The target is a PadR family transcriptional regulator from Bradyrhizobium sp. Leo170. The site combines a helical face, where small, aromatic and charged residues lie together, with the neighbouring strands and a loop.

Target sequence: MDQIGQLEQMVMLAIQRLHPSAYGISLQKELKVRTGREYSVGTIYAVLDKIERKGFVKPKQGEATPERGGRAKIYFNLTAQGQAALQASLSAIDNLRANTRFAPVMS

The binder is a nanobody (VHH) with the starting sequence: QVQLQESGGGLVQAGGSLRLSCAASGSISSLNYVGWYRQAPGKQREFVAISFRSITDYAGSVKGRFTISRDNAKNTVYLQMNSLEPEDTAVYYCNVIRGGKQYWGQGTQVTVSA

Modelled complex:
């Protein structure tokens, strides 16, 4: 049973949010918008390589754009195994958060 | 450990072309991701290009002008840079990913004069 690291969880969630158009640059932008953190594209691809090796994502070649000799993009989708692993990881966190109190957030 | 050595940098006039090479230790056909980054003086290192199998992606600022490629027989990654502009001046770094870890070369200086 492989554990999912925090960045791996965030990337997998971002893949789900961006479906069907998740790739390195779009993932970087989504993570910045949603978490405020900026990760290099190289870091994003290193995580993608790792979770692909775990069987949690698969690359998919998208359609080329017409007329301009466009180049197909590669997109990443969660596998069924990846969705199950992500849901299990998030459920574990939710169970730990139950009835947990935090100080109010200061601006 | 993956060892990388860039070459092909130098001084070129605006509008010119340059081809960078990156020699990798061992077979590059076993590498899922190979790429190029650059760092201009006073700036953070930024993404330029990546190749995944036969598919490529580029930073918007270089799209249409730069082309990443690889030659598995020579264990070499290339960056063809056309229509160079002064803002392309930077140290260019080769990057590979193996087993989810990043490896970097030492960099090669590219200087584009106006």
């Amino acid at each position: 049973m492989d554990q999912i690291g925090q960045l791996e969880q965030m990337v997998m969630l971002a893949i789900q949010r961006l479906h069907p158009s998740a790739y390195g640059i779009s993932l970087q932008k989504e993570l910045k918008v949603r978490t405020g953190r900026e990760y290099s594209v190289g870091t994003i691809y290193a995580v993608l390589d790792k979770i692909e090796r775990k069987g949690f994502v698969k690359p998919k070649q998208g359609e080329a754009t017409p007329e301009r000799g466009g180049r197909a993009k590669i997109y990443f989708n969660l596998t069924a195994q990846g969705q199950a692993a992500l849901q299990a990881s998030l459920s574990a966190i939710d169970n730990l958060r139950a009835n947990t109190r935090f100080a109010p957030v200061m601006s | 450990q993956v060892q990388l050595q860039e070459s092909g940098g130098g001084l070129v006039q605006a509008g010119g072309s340059l081809r960078l090479s990156c020699a990798a230790s061992g077979s590059i056909s076993s590498l899922n991701y190979v790429g190029w980054y650059r760092q201009a003086p006073g700036k953070q290192r930024e993404f330029v290009a990546i190749s995944f199998r036969s598919i490529t992606d580029y930073a918007g600022s270089v799209k249409g002008r730069f082309t990443i490629s690889r030659d598995n027989a020579k264990n070499t990654v290339y960056l063809q840079m056309n229509s160079l502009e002064p803002e392309d001046t930077a140290v260019y770094y080769c990057n590979v990913i193996r087993g989810g870890k990043q490896y970097w070369g030492q960099g090669t200086q590219v200087t584009v004069s106006a």

All structures and outcomes described here are computed predictions, and none has been measured. Numbering is sequential along each chain and follows no antibody scheme.

At the start, the binder's CDR1 and CDR3 meet the target helix around Tyr45 and Asp49, its framework covers target Val41 and Gly42, and CDR2 reaches the strands at target Gln61 and Ile74. Each variant is built on and compared with the best design so far, called the incumbent. Mutations always refer to the binder.

G99A, in CDR3, scores level with the starting design and is not kept. Alanine, like glycine, only grazes target Asp49 and Arg53, and a new contact between binder Tyr33 and target Phe76 brings no evident benefit.

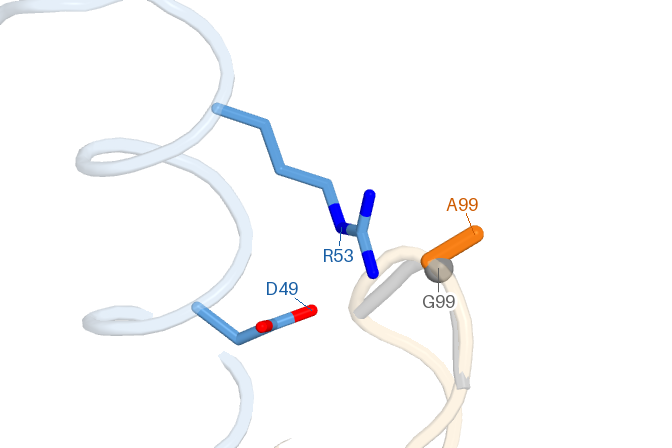
G99A beside target Asp49 and Arg53, with the old side chain in gray, the new one in orange and target residues in blue. These views use one predicted model apiece and draw its polar contacts as dashes; the text goes by what most predictions agree on, which may be fewer bonds.

I55L, in CDR2, is a predicted gain and becomes the incumbent. Both isomers rest against target Gln61 and Ile74, so leucine's different branching may simply fit the strands better. Binder Tyr33 also gains target Phe76, but that contact accompanies G99A without an improvement.

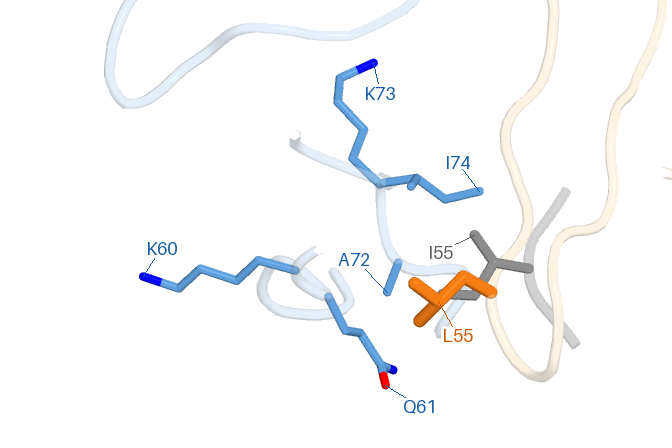
I55L with target Lys60, Gln61 and Ile74.

R53M in CDR2 with I97M in CDR3 ranks worse. Binder Arg53 gives up its salt bridge to target Glu52 for packing against Glu52 and Pro59, while Met97 keeps target Tyr45 and Ala46 but trades Asp49 for Gly42. New hydrogen bonds from CDR1 come with lost packing at binder Tyr33 and Tyr37. The missing charge pair is a plausible cost, although neither mutation is tested alone.

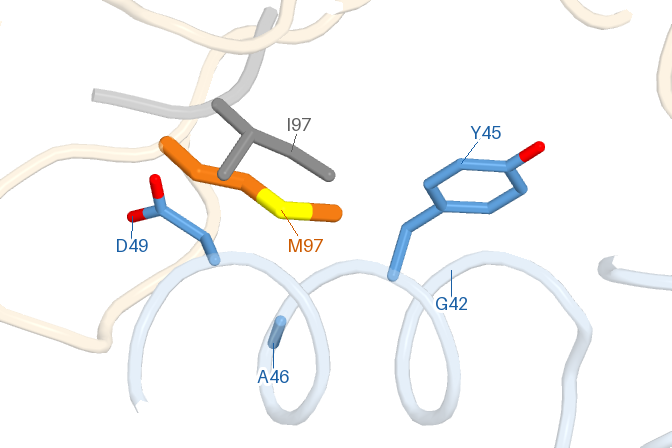
I97M with target Gly42, Tyr45, Ala46 and Asp49.

G100Q, in CDR3, scores far below the incumbent. The glycine backbone hydrogen-bonds to target Asp49, whereas the variant cannot be placed reliably on the target. A side chain here may crowd the helix or disfavor a loop conformation open to glycine.

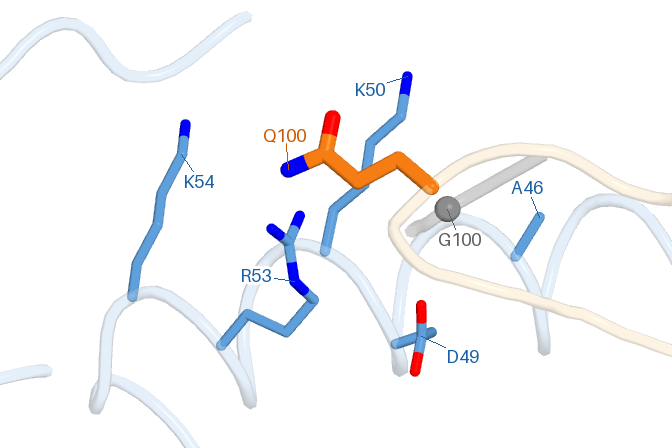
G100Q laid onto the incumbent's pose, near target Ala46, Asp49, Lys50 and Arg53.

Y58D, in CDR2, leaves the ranking essentially unchanged and is not adopted. Tyrosine lies against target Arg71, while aspartate forms salt bridges with target Arg68 and Arg71. The charge pairs may only repay the lost packing and the cost of shedding water.

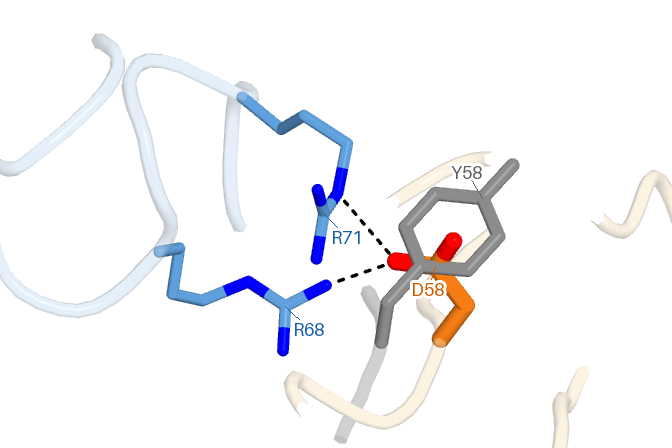
Y58D with target Arg68 and Arg71.

G100N is a large predicted loss. Where glycine holds the CDR3 backbone against target Asp49, asparagine leaves no dependable binding geometry. Shortening the amide side chain apparently does not relieve the problem seen with glutamine.

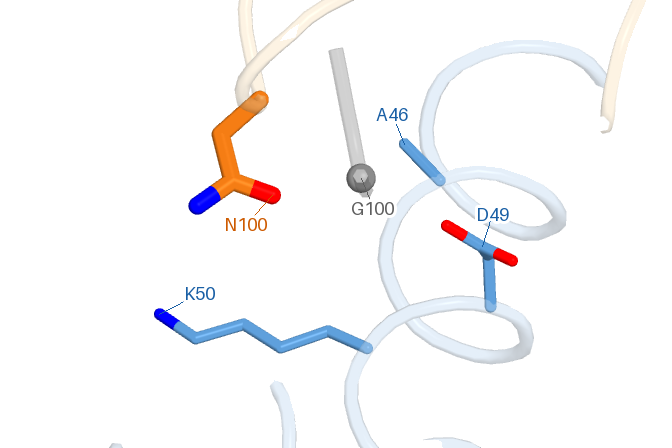
G100N with target Ala46, Asp49 and Lys50.

T56E in CDR2 combined with G100L is far inferior by the score. In the incumbent, Thr56 only brushes target Ala72, Lys73 and Ile74, while Gly100 bonds to the helix. The variant's placement is uncertain. Earlier results cast suspicion on the loss of glycine, but this pair cannot separate the effects.

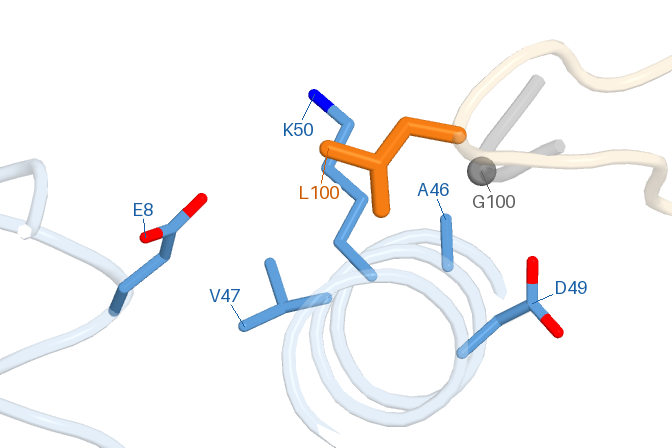
G100L laid onto the incumbent's pose, near target Ala46, Asp49 and Lys50.

R98N with G99Y, both in CDR3, ranks about the same, and the incumbent stands. Binder position 98 stays at the margin of the interface. Tyr99 goes beyond glycine's glancing contact, lying against target Arg53 and making a backbone hydrogen bond to target Asp49. The contacts do not explain why these additions bring no gain.

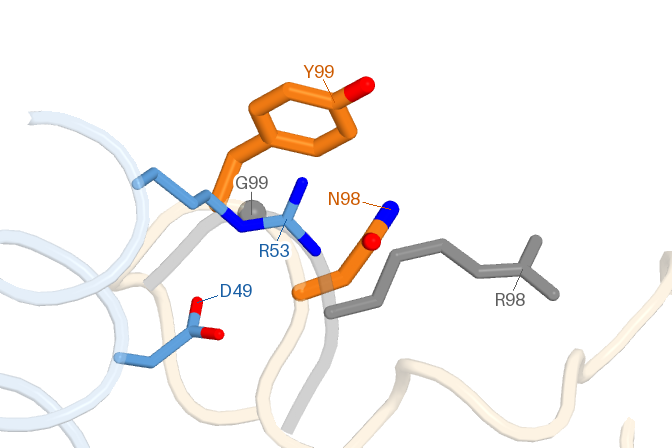
G99Y and R98N with target Asp49 and Arg53.

The variant carrying L55K in CDR2 and Q102A in CDR3 is predicted to bind much more weakly. Leucine covers target Gln61 and Ile74 and glutamine meets target Gly42, but their replacements yield no well-defined complex. Either a charge beside the nonpolar Ile74 or lost reach toward the helix could be responsible.

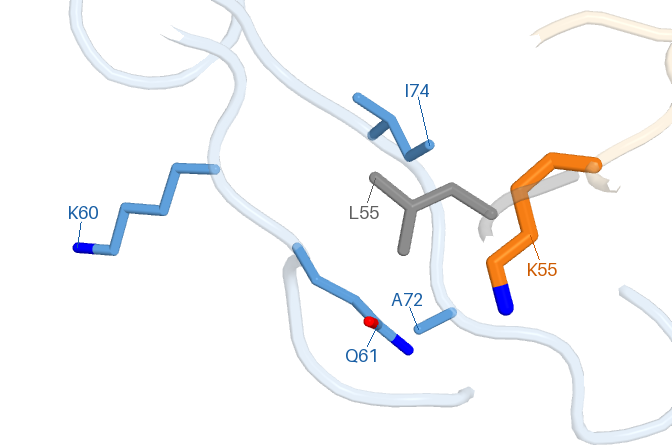
L55K with target Lys60, Gln61, Ala72 and Ile74.

Y58H together with I97H ranks far worse. The original side chains contact target Arg71 and the Tyr45, Ala46 and Asp49 patch, respectively, and the variant has no trustworthy docked arrangement. Because binder position 58 tolerates aspartate, a polar ring replacing Ile97 is the likelier cause, though this is an inference.

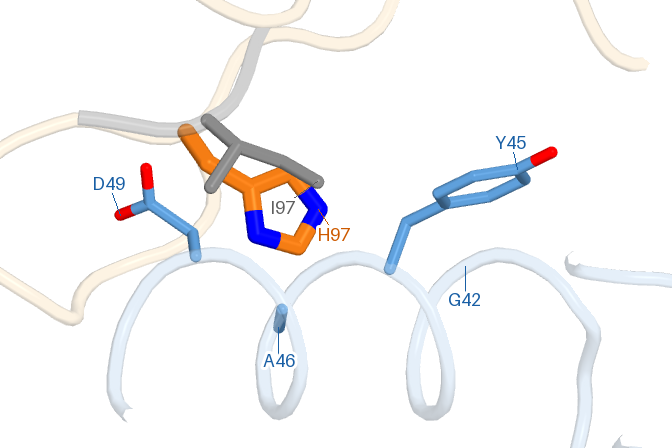
I97H laid onto the incumbent's pose, near target Gly42, Tyr45, Ala46 and Asp49.

G100L alone also scores far below the incumbent. The arrangement that bonds the glycine backbone to target Asp49 gives way to an uncertain one. This mutation is thus sufficient for a large loss without T56E, whose own effect remains unknown.

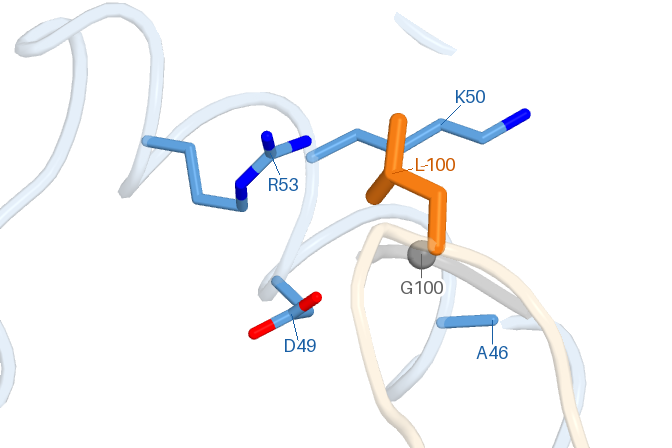
G100L laid onto the incumbent's pose, near target Ala46, Asp49, Lys50 and Arg53.

With Y33K in CDR1 and G99D in CDR3, the binder is predicted to bind more tightly, and both mutations join I55L in the incumbent. Tyr33 lies against target Tyr45, Asp49 and Phe76, whereas Lys33 concentrates on Asp49 and forms a salt bridge with it. Asp99 turns a marginal contact into a salt bridge with target Arg53. Binder Phe52 also gains packing against target Tyr45, Asp49 and Phe76. Matching the helix's opposite charges probably helps, but the credit cannot be divided between the mutations.

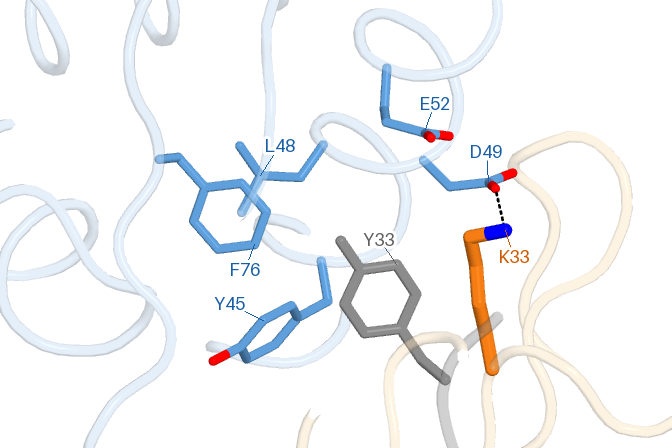
Y33K with target Tyr45, Asp49, Glu52 and Phe76.

F52I, in CDR2, scores above this new incumbent and is carried forward. Phenylalanine spreads across target Tyr45, Leu48, Asp49, Pro59 and Phe76, while isoleucine settles on Ile74 and Phe76. Elsewhere, binder Phe47 gains target Tyr45, binder Gln102 gains target Ala46, and the backbone of binder Asp99 bonds to target Asp49. The smaller hydrophobic side chain may suit the strands while letting the rest of the binder seat better on the helix.

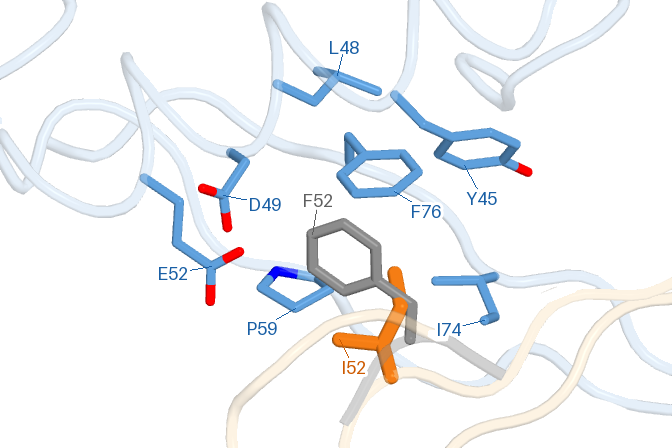
F52I with target Tyr45, Pro59, Ile74 and Phe76.

G100F produces a large predicted loss. The ring lies against target Asp49, Lys50 and Arg53, but the backbone hydrogen bonds from binder positions 99 and 100 to Asp49 disappear, as does the contact of binder Gln102 with target Ala46. New contacts from binder Asn32, Lys33 and Phe47 do not compensate. As with the other replacements here, a side chain seems to prevent the loop's close approach.

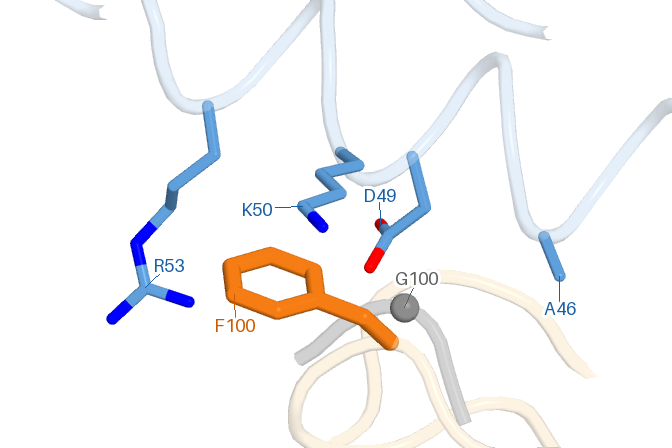
G100F with target Ala46, Asp49, Lys50 and Arg53.

A59E, in CDR2, is about neutral by the score and is not retained. Neither side chain makes a lasting contact with the target, which fits the lack of effect.

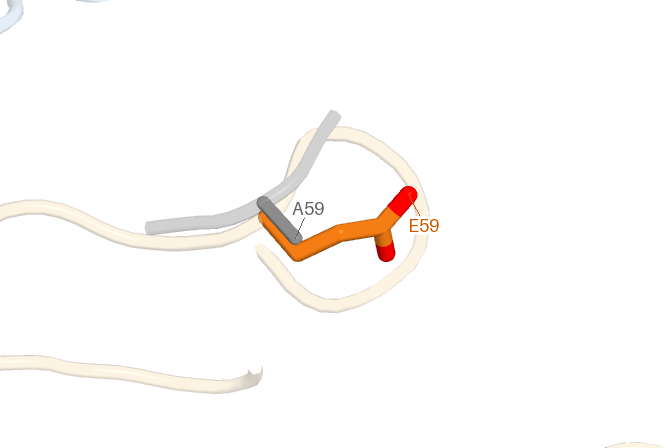
A59E, with no target residue close enough to be drawn.

T56L with Q102S is inferior by the score. Binder position 56, which by now has a backbone hydrogen bond to target Gln61, keeps it as leucine. Serine, however, scarcely reaches target Gly42 and Ala46, which glutamine covers, and binder Asp99 loses its backbone bond to target Asp49. The contacts point toward the shortened side chain at 102, although it is not tested alone.

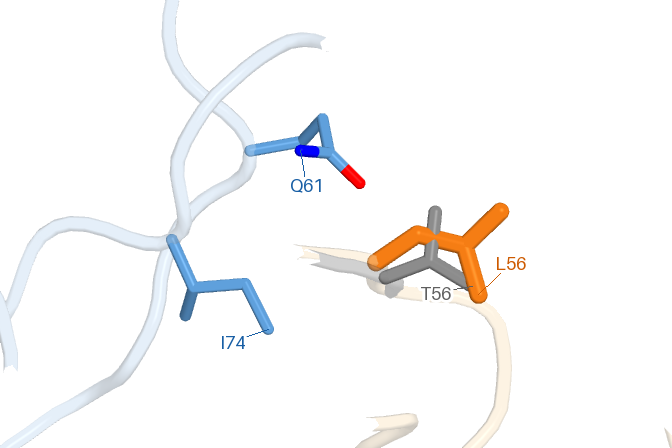
T56L with target Gln61 and Ile74.

I97T ranks far worse than the incumbent. Isoleucine sits against target Tyr45, Ala46 and Asp49, and with threonine no convincing complex emerges. Threonine keeps the branched shape but is smaller and polar, suggesting that this patch needs nonpolar bulk.

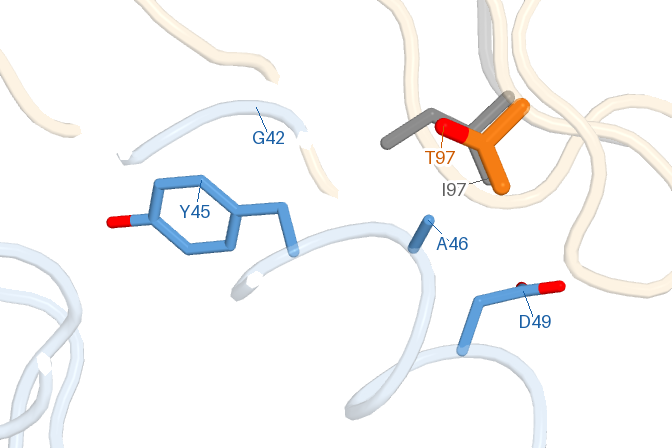
I97T with target Gly42, Tyr45, Ala46 and Asp49.

The best design overall carries Y33K, F52I, I55L and G99D. It ranks far better than the starting nanobody, and its interface is predicted with confidence.

Final sequence: QVQLQESGGGLVQAGGSLRLSCAASGSISSLNKVGWYRQAPGKQREFVAISIRSLTDYAGSVKGRFTISRDNAKNTVYLQMNSLEPEDTAVYYCNVIRDGKQYWGQGTQVTVSA

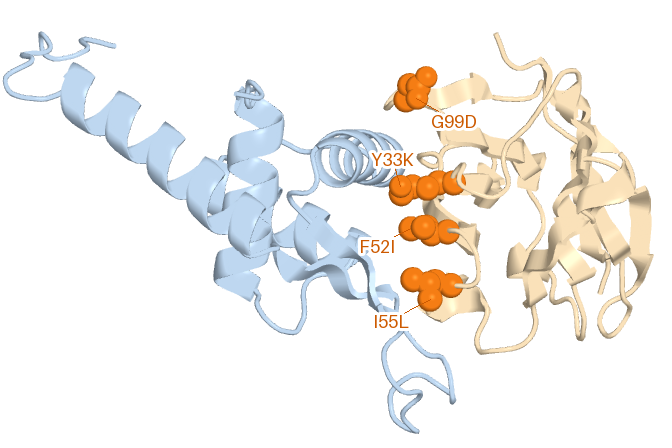
The final complex, with the target in pale blue, the binder in pale orange and the side chains that differ from the start as orange spheres.

The predictions favor a binder that brings its CDR3 backbone close to target Asp49. That means glycine at binder position 100, isoleucine at 97 against target Tyr45 and Ala46, and probably the reach of glutamine at 102. Around this core they favor complementary charges: binder Lys33 toward target Asp49 and Glu52 together with binder Asp99 toward target Arg53, while binder Arg53 stays paired with target Glu52. On the strands, aliphatic side chains do best, with binder Ile52 against target Ile74 and Phe76 and binder Leu55 against target Gln61 and Ile74. Binder Tyr37, Phe47 and Ile50 also cover the helix, although alternatives there are untested.

Binder positions 58, 59 and 98 tolerate some changes without benefit. The predictions argue most clearly against any side chain at 100 and a polar one at 97. On the weaker evidence of paired mutations, they also disfavor lysine at 55, a short side chain at 102 and removal of the charge at 53.